The binder covers a largely helical surface of the DUF4145 domain-containing protein from Acholeplasma laidlawii, where aliphatic and aromatic side chains lie among polar and charged ones. It is a 92-residue minibinder that meets this surface with strands and loops. All structures and effects on binding described here are computed, not measured.

Target sequence: MSTPTSLELNYLTATLLLNYYNNKVEKKHKKTKDSVSEFRIKHPAYIDVPMSMMHLSIICARELYEAKQRDGLQEADWLRLRELRNSIAHAVKKEDQEIRFIATSEEVFTILNKLNKHLYDKYNLDTNKTWQAHIKNYYKDLDRY

Starting binder sequence: MKIKEITVEEAREIVKFVREYGIPADKLPPLKEDAEVLGVFIAPLYEGKAAVLIDYKDGDKSYSVLYFVPKEAMKKSPLSPLYGKAYYRVKR

Predicted starting complex, target first:
């Protein structure tokens, strides 16, 4: 049974961080009737922090692509991640609201979930004791901060 | 979740640190030492590695750049007090 590469482990770890905060954002936003724009004005950390984490996760995925570890997604998906990262990185365009935060995050999650499923299946990560211990410790450390 | 604040001096220390010890994620020109930093996000990664995302302004536009910081460099880092899951906005 093969083990994930260092780049794959970093990518997977970045997605743990993203999932941790996205769950908090979804719970908070669902309790309001605000639009994304109104929500961002009232709760800027609930938008800007997850945007930074999406940026990180996409960059970690790009490191896989650059290292030729491309077997989890189609070329169109890799290209779309690049486009979504460019949208996130240009802060001025966020205020034009051409791409709503929820729709942007849903599209990022759709693509990243395909890659995550591929890696979990490839390495049998659901039963990998080292990886499962890492998840537990990682979330425990996140809760402490 | 919260946005915390850092001083301009703390942001400069972070920029100096990532310029010396960080590995830029993009093949863009290095972040200038005197960059107008708007904010910093610091994320722990696998086995003691970290990512440092820096939002900065260049003219009328703002940009984000990301550096990977290896485990060995993190031991010497001024980032330890800021290490965490927060976005740090620079006070002006």
């Amino acid at each position: 049974m093969s083990t994930p590469t260092s780049l794959e482990l970093n990518y997977l770890t970045a997605t743990l961080l993203l999932n941790y905060y996205n769950n908090k954002v979804e719970k908070k936003h669902k309790k309001t009737k605000d639009s994304v724009s109104e929500f961002r004005i009232k709760h800027p950390a609930y938008i800007d922090v997850p945007m930074s984490m999406m940026h990180l996760s996409i960059i970690c995925a790009r490191e896989l692509y650059e290292a030729k570890q491309r077997d989890g997604l189609q070329e169109a998906d890799w290209l779309r991640l690049r486009e979504l990262r460019n949208s996130i990185a240009h802060a001025v365009k966020k205020e034009d609201q051409e791409i709503r935060f929820i729709a942007t995050s849903e599209e990022v999650f759709t693509i990243l979930n395909k890659l995550n499923k591929h890696l979990y299946d490839k390495y049998n990560l659901d039963t990998n004791k080292t990886w499962q211990a890492h998840i537990k410790n990682y979330y425990k450390d996140l809760d402490r901060y | 979740m919260k946005i915390k604040e850092i001083t301009v001096e703390e942001a400069r220390e972070i920029v100096k640190f990532v310029r010396e010890y960080g590995i830029p994620a993009d093949k863009l020109p290095p972040l200038k030492e005197d960059a107008e930093v708007l904010g910093v996000f610091i994320a722990p990664l696998y086995e003691g590695k970290a990512a440092v995302l820096i939002d900065y302004k260049d003219g009328d536009k703002s940009y984000s750049v990301l550096y990977f910081v290896p485990k060995e460099a993190m031991k010497k880092s001024p980032l330890s007090p800021l290490y965490g899951k927060a976005y740090y906005r620079v006070k002006r």

At the outset, binder F41, A51, L53, L66 and F68 line the target helix running through S52 to E63. Binder P44, L45 and Y46 cover a patch that includes target L9, N10, W131, H134 and Y138. Each step makes substitutions in the template, the best design so far, and is compared with it.

Step 1, F41Y, leaves predicted affinity about level, and the template stands. On strand 2, the tyrosine still meets target M53 but exchanges contact with S52 for a hydrogen bond to Y21. The gain and loss may offset each other.

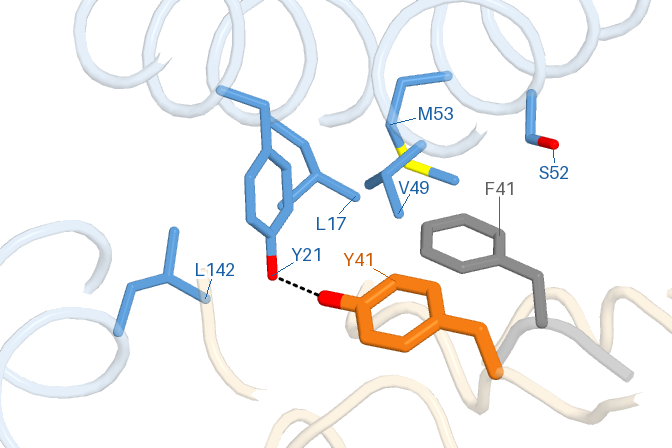
F41Y beside target Y21, S52 and M53, with the old side chain gray, the new one orange and target residues blue. Each close-up shows one of several predicted models, with close polar atoms joined by dashes; the discussion ignores those that don't recur across predictions.

In step 2, Y46F/K49F/K85R, predicted affinity falls sharply. Without its hydroxyl, residue 46 on strand 2 keeps its backbone hydrogen bond to target N10 but loses W131. Binder F49 finds no stable partner, while loop residue R85 only grazes target Y21 and Y145 and lacks the lysine's hydrogen bond to the L142 backbone. The costs cannot be separated.

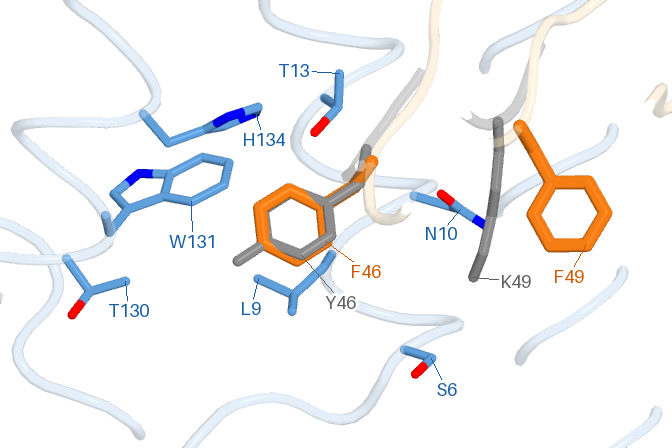
Y46F and K49F near target S6, L9, N10, W131 and H134.

Step 3, Y46N/Y63I, underperforms in silico. Asparagine stays against target L9 and N10 but gives up W131, H134 and the backbone hydrogen bond. Binder residue 63 skims target A89 either way, so the missing ring at 46 is the likelier cause.

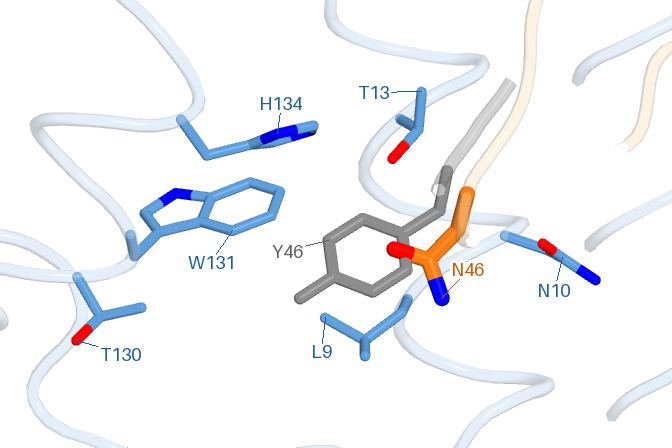
Y46N among target L9, N10, W131 and H134.

Step 4, S64T/F68D/Y83D, is predicted to impair binding. On strand 4, T64 gains contact with target H55 and a backbone hydrogen bond to R85. However, D68 replaces a ring lying on target I59, C60 and E63 with a carboxylate near E63, where repulsion plausibly outweighs that gain. Binder residue 83 remains off the interface.

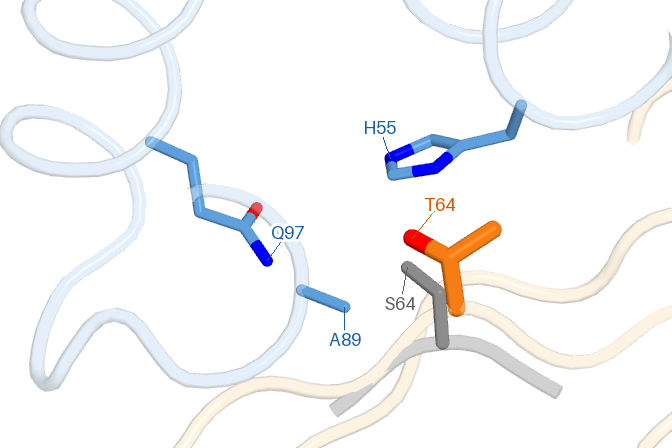
S64T with target H55, A89 and Q97.

With I3L/L45V/Y46F in step 5, predicted affinity falls steeply. Binder L3 loses target P44, the shorter V45 no longer rests on target N10 and A14, and F46 retains only target L9 and H134. Trimming adjacent side chains may loosen this end of strand 2.

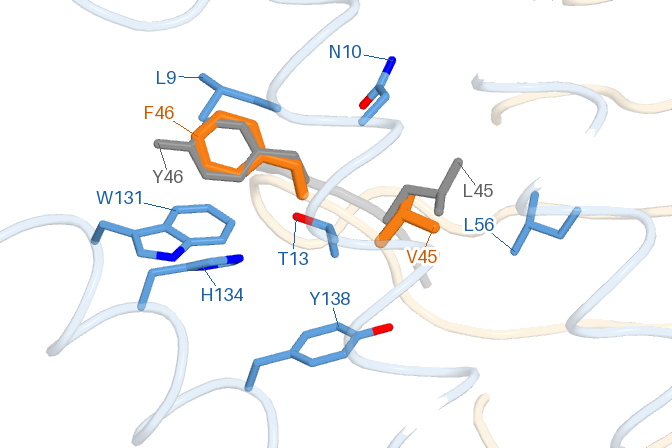
Y46F and L45V near target L9, N10, T13, H134 and Y138.

Step 6, K49M alone, underperforms the template in silico. The strand 3 lysine brushes target S6 and N10, whereas methionine makes no lasting contact, and binder L53 slips off target H55. These small changes do not clearly explain the result.

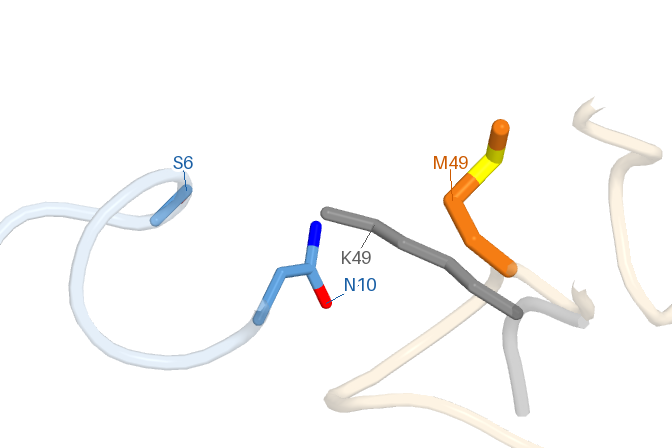
K49M beside target S6 and N10.

Step 7, P44A/Y46D/F68S, is predicted to impair binding severely. The binder can no longer be placed reliably, so its new contacts are unknown. The substitutions remove rings that lay against target Y138, W131 and I59, respectively, probably stripping too much nonpolar surface at once.

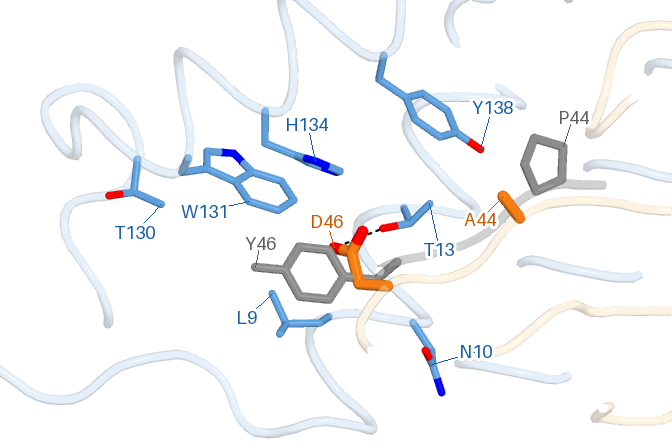
Y46D and P44A with target N10, W131, H134 and Y138.

Predicted affinity falls in step 8, K2Y/K49Y. Near the binder's N terminus, Y2 only skims target A45, V49 and Y145, and its neighbor M1 loses target A45. Binder Y49 has no consistent partner, so neither added ring is well seated on the target.

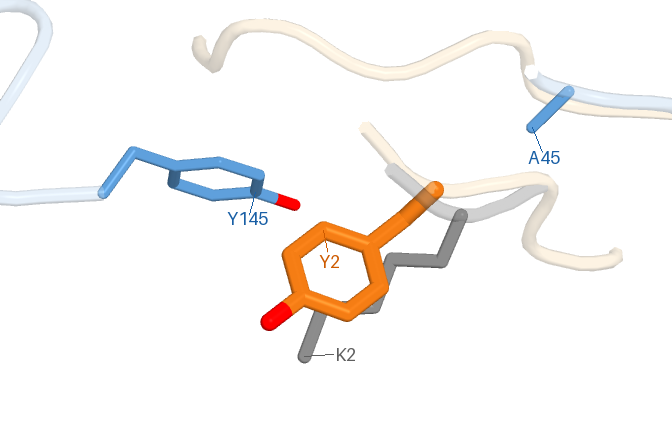
K2Y near target A45 and Y145.

In step 9, K85L, predicted affinity rises, and this design becomes the template. The loop lysine lay along target Y21, L142 and Y145 and hydrogen-bonded to the L142 backbone; leucine sits against L17 and Y145. A nonpolar side chain appears to suit this hydrophobic patch, despite the lost bond and reduced packing by binder M1. Binder R89 also gains a salt bridge to target D48, though that appeared in several underperforming designs too.

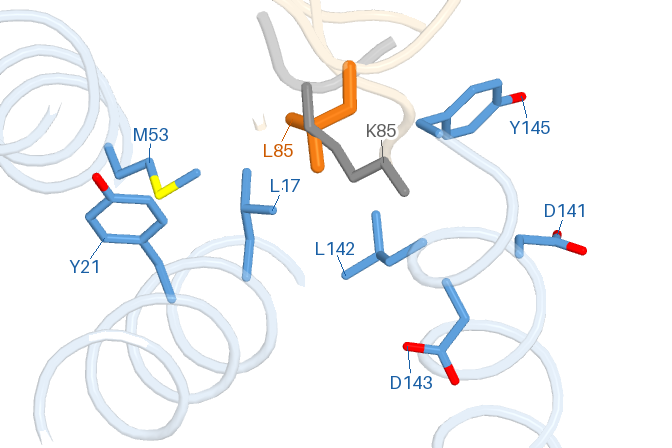
K85L among target L17, Y21, L142 and Y145.

Step 10, L28S/Y46L, underperforms by a wide margin in silico. Leucine keeps the contacts with target L9 and H134 that Y46 makes in this template and adds target T13, but binder L45 loses target A14. Loop residue 28 gives up its glancing contact with target R85 and H90. Leucine may replace the flat ring poorly, or serine may unsettle the loop.

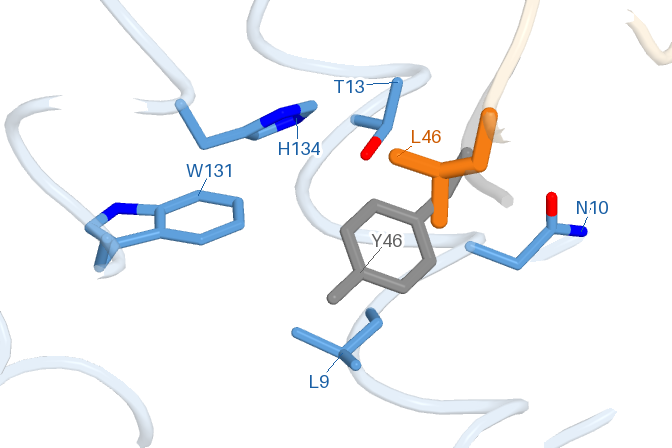
Y46L with target L9, T13 and H134.

Step 11, L28I/F41L, is predicted to improve binding, and both substitutions enter the template. Binder L41 holds target S52 and M53 as phenylalanine did, while I28 has no persistent contact. Elsewhere, binder M1 regains target Y21, binder S64 hydrogen-bonds to target H55, and binder D26 loses its salt bridge to target R62. The smaller residue at 41 may let the sheet settle better, but neither substitution is tested alone.

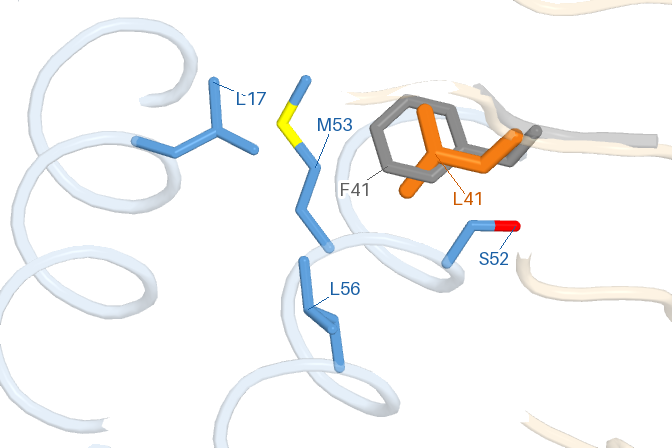
F41L near target L17, S52, M53 and L56.

Predicted affinity falls markedly in step 12, A43K/K61L/R92M. On strand 2, K43 reaches target L17 and M53, probably at the cost of putting a charge in nonpolar surroundings, and binder P44 loses its packing against target Y138. Binder residue 61 shifts from target H90 to A91 and V92, while binder M92 stays clear of the interface.

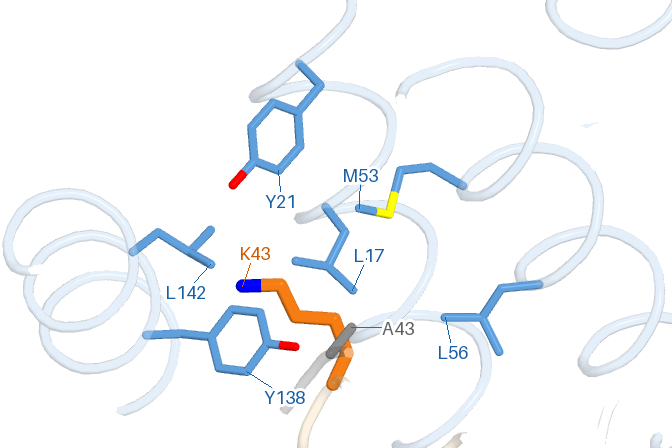
A43K among target L17, M53, L56 and Y138.

Step 13, A51L/L53D, is predicted to impair binding greatly. On strand 3, residue 51 grows yet still meets only target L56, and D53 trades packing against target H55 and L56 for a hydrogen bond to S52. Crowding and partial burial of a carboxylate are both plausible penalties.

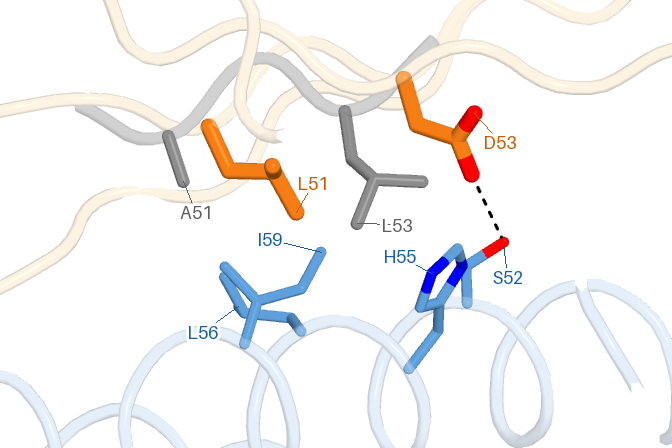
L53D and A51L facing target S52, H55, L56 and I59.

Step 14, Y46F alone, underperforms in silico. Phenylalanine preserves the contacts with target L9, N10 and H134, including the backbone hydrogen bond, but loses W131. This isolates a contribution from the tyrosine hydroxyl, perhaps through its extra reach toward the tryptophan.

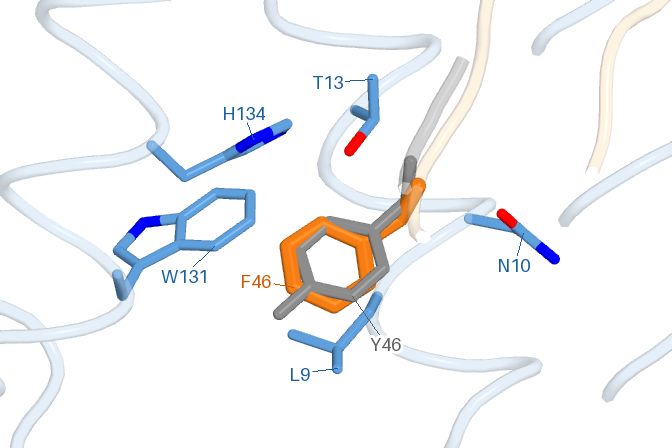
Y46F beside target L9, N10, W131 and H134.

With P44G/Y87F in step 15, predicted affinity falls. Glycine keeps the backbone hydrogen bond to target Y138 but lacks the proline's packing against Y138 and L142, and may make strand 2 more flexible. On strand 5, F87 retains target V49 and loses D48.

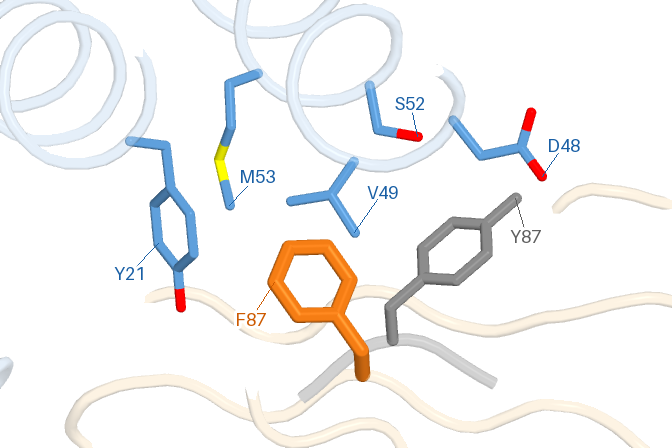
Y87F near target D48, V49 and S52.

Step 16, S62T/R89N, underperforms heavily in silico. Asparagine removes the salt bridge from strand 5 to target D48, while residue 62 on strand 4 moves its faint contact from target A89 and H90 to Q97. The lost charge pair may matter, but these contacts do not readily explain so large a drop.

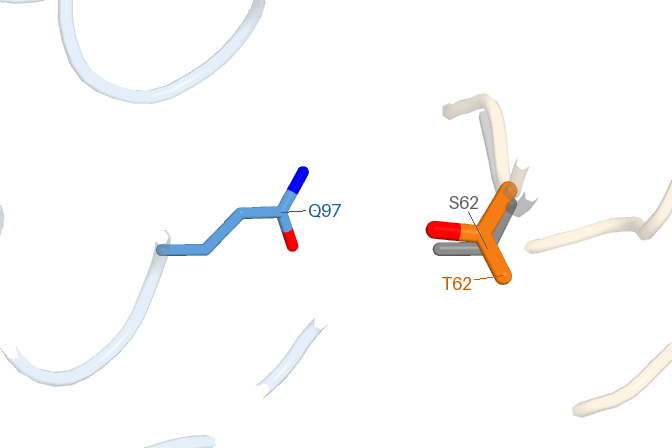
S62T beside target Q97, with the old binder laid onto the new pose.

Step 17, A43H/L66F/Y87F, is predicted to impair binding. Binder H43 meets target L17, M53 and L56, and F66 on strand 4 adds target S52 and H55 to L56 and I59. Meanwhile, binder L41 loses target S52 and binder F87 merely grazes target V49. The added bulk may displace existing packing.

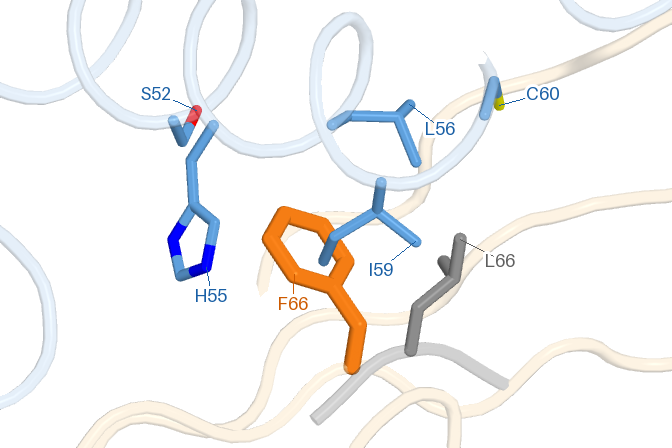
L66F against target S52, H55, L56 and I59.

In step 18, L41Y/K49L/Y87K, predicted affinity falls sharply. Binder Y41 keeps target S52 and M53, and L49 only brushes target N10. Binder K87 forms a salt bridge with target D48, but leaves V49 and approaches the like charge of K94. Lost nonpolar contact, repulsion and renewed bulk at 41 could each contribute.

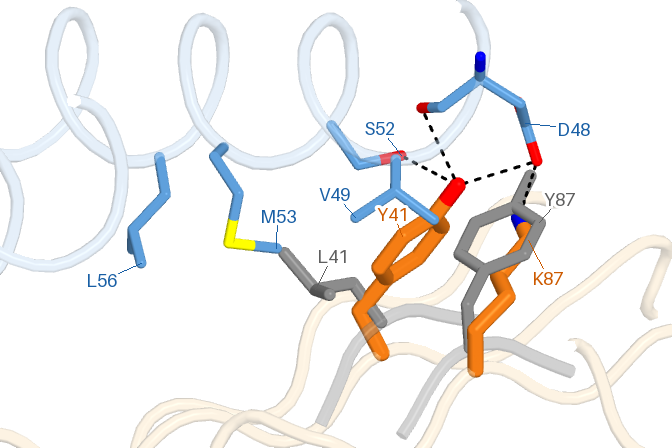
L41Y and Y87K with target D48, V49, S52 and M53.

Step 19, D26Q/K49M/Y87M, outperforms the template in silico and replaces it. Loop residue 26 gives up a salt bridge to target R85, but sheds its like charge near target E63 and forms a backbone hydrogen bond with that residue. Flexible M87 lies on target V49 and S52 instead of D48 and V49, while binder L41 gains target L56 and binder L85 gains target Y21. Binder M49 only skims target N10 and underperformed alone on an earlier template, so the other two substitutions are likelier sources of the gain.

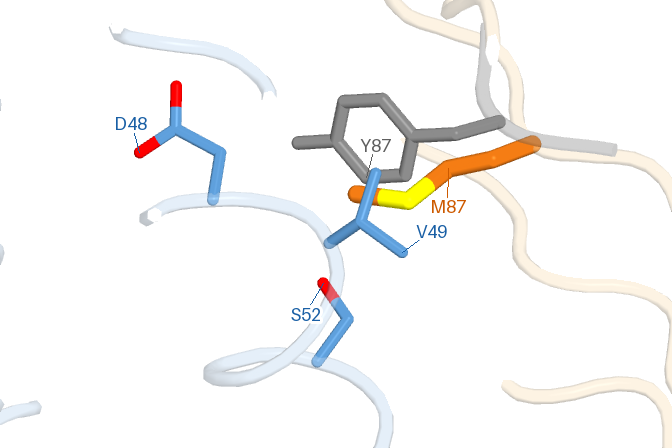
Y87M beside target D48, V49 and S52.

The best design overall carries D26Q/L28I/F41L/K49M/K85L/Y87M. It far outperforms the starting binder in silico, and its interface is predicted with confidence.

Final binder sequence: MKIKEITVEEAREIVKFVREYGIPAQKIPPLKEDAEVLGVLIAPLYEGMAAVLIDYKDGDKSYSVLYFVPKEAMKKSPLSPLYGLAMYRVKR

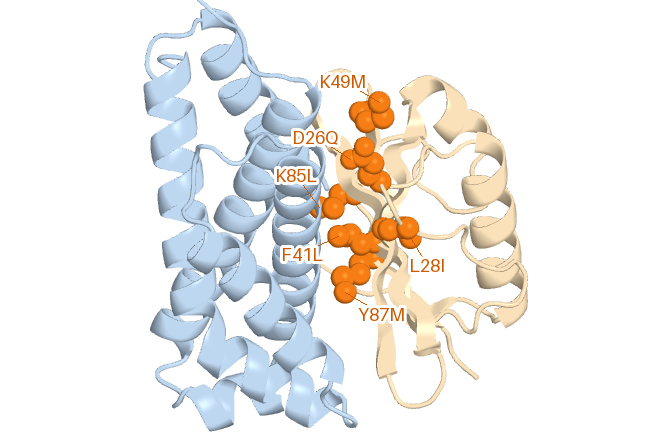
The final complex, with the target pale blue, the binder pale orange and side chains that differ from the start as orange spheres.

Against this target, the predictions favor tyrosine at binder position 46, preceded by P44 and L45, to cover target L9, N10, A14, W131, H134 and Y138. Every design that replaces Y46 underperforms, even when only the hydroxyl is removed. They also favor medium-sized nonpolar side chains: binder L85 on target L17, Y21, M53 and Y145, and binder L41, L53, L66 and M87 along the target helix from V49 to I59, with alanine kept at binder positions 43 and 51. At the polar margin, the favored design has neutral Q26 near target E63 and S64 hydrogen-bonded to target R85, and it retains binder K61 and R89.

The predictions disfavor charges at binder positions 43, 53, 85 and 87, which face hydrophobic target residues, along with carboxylates near target E63 and extra bulk over target L56. The preferences for binder Y46 and L85 rest on single substitutions; the others are inferred from combined changes and modelled contacts, and are less certain.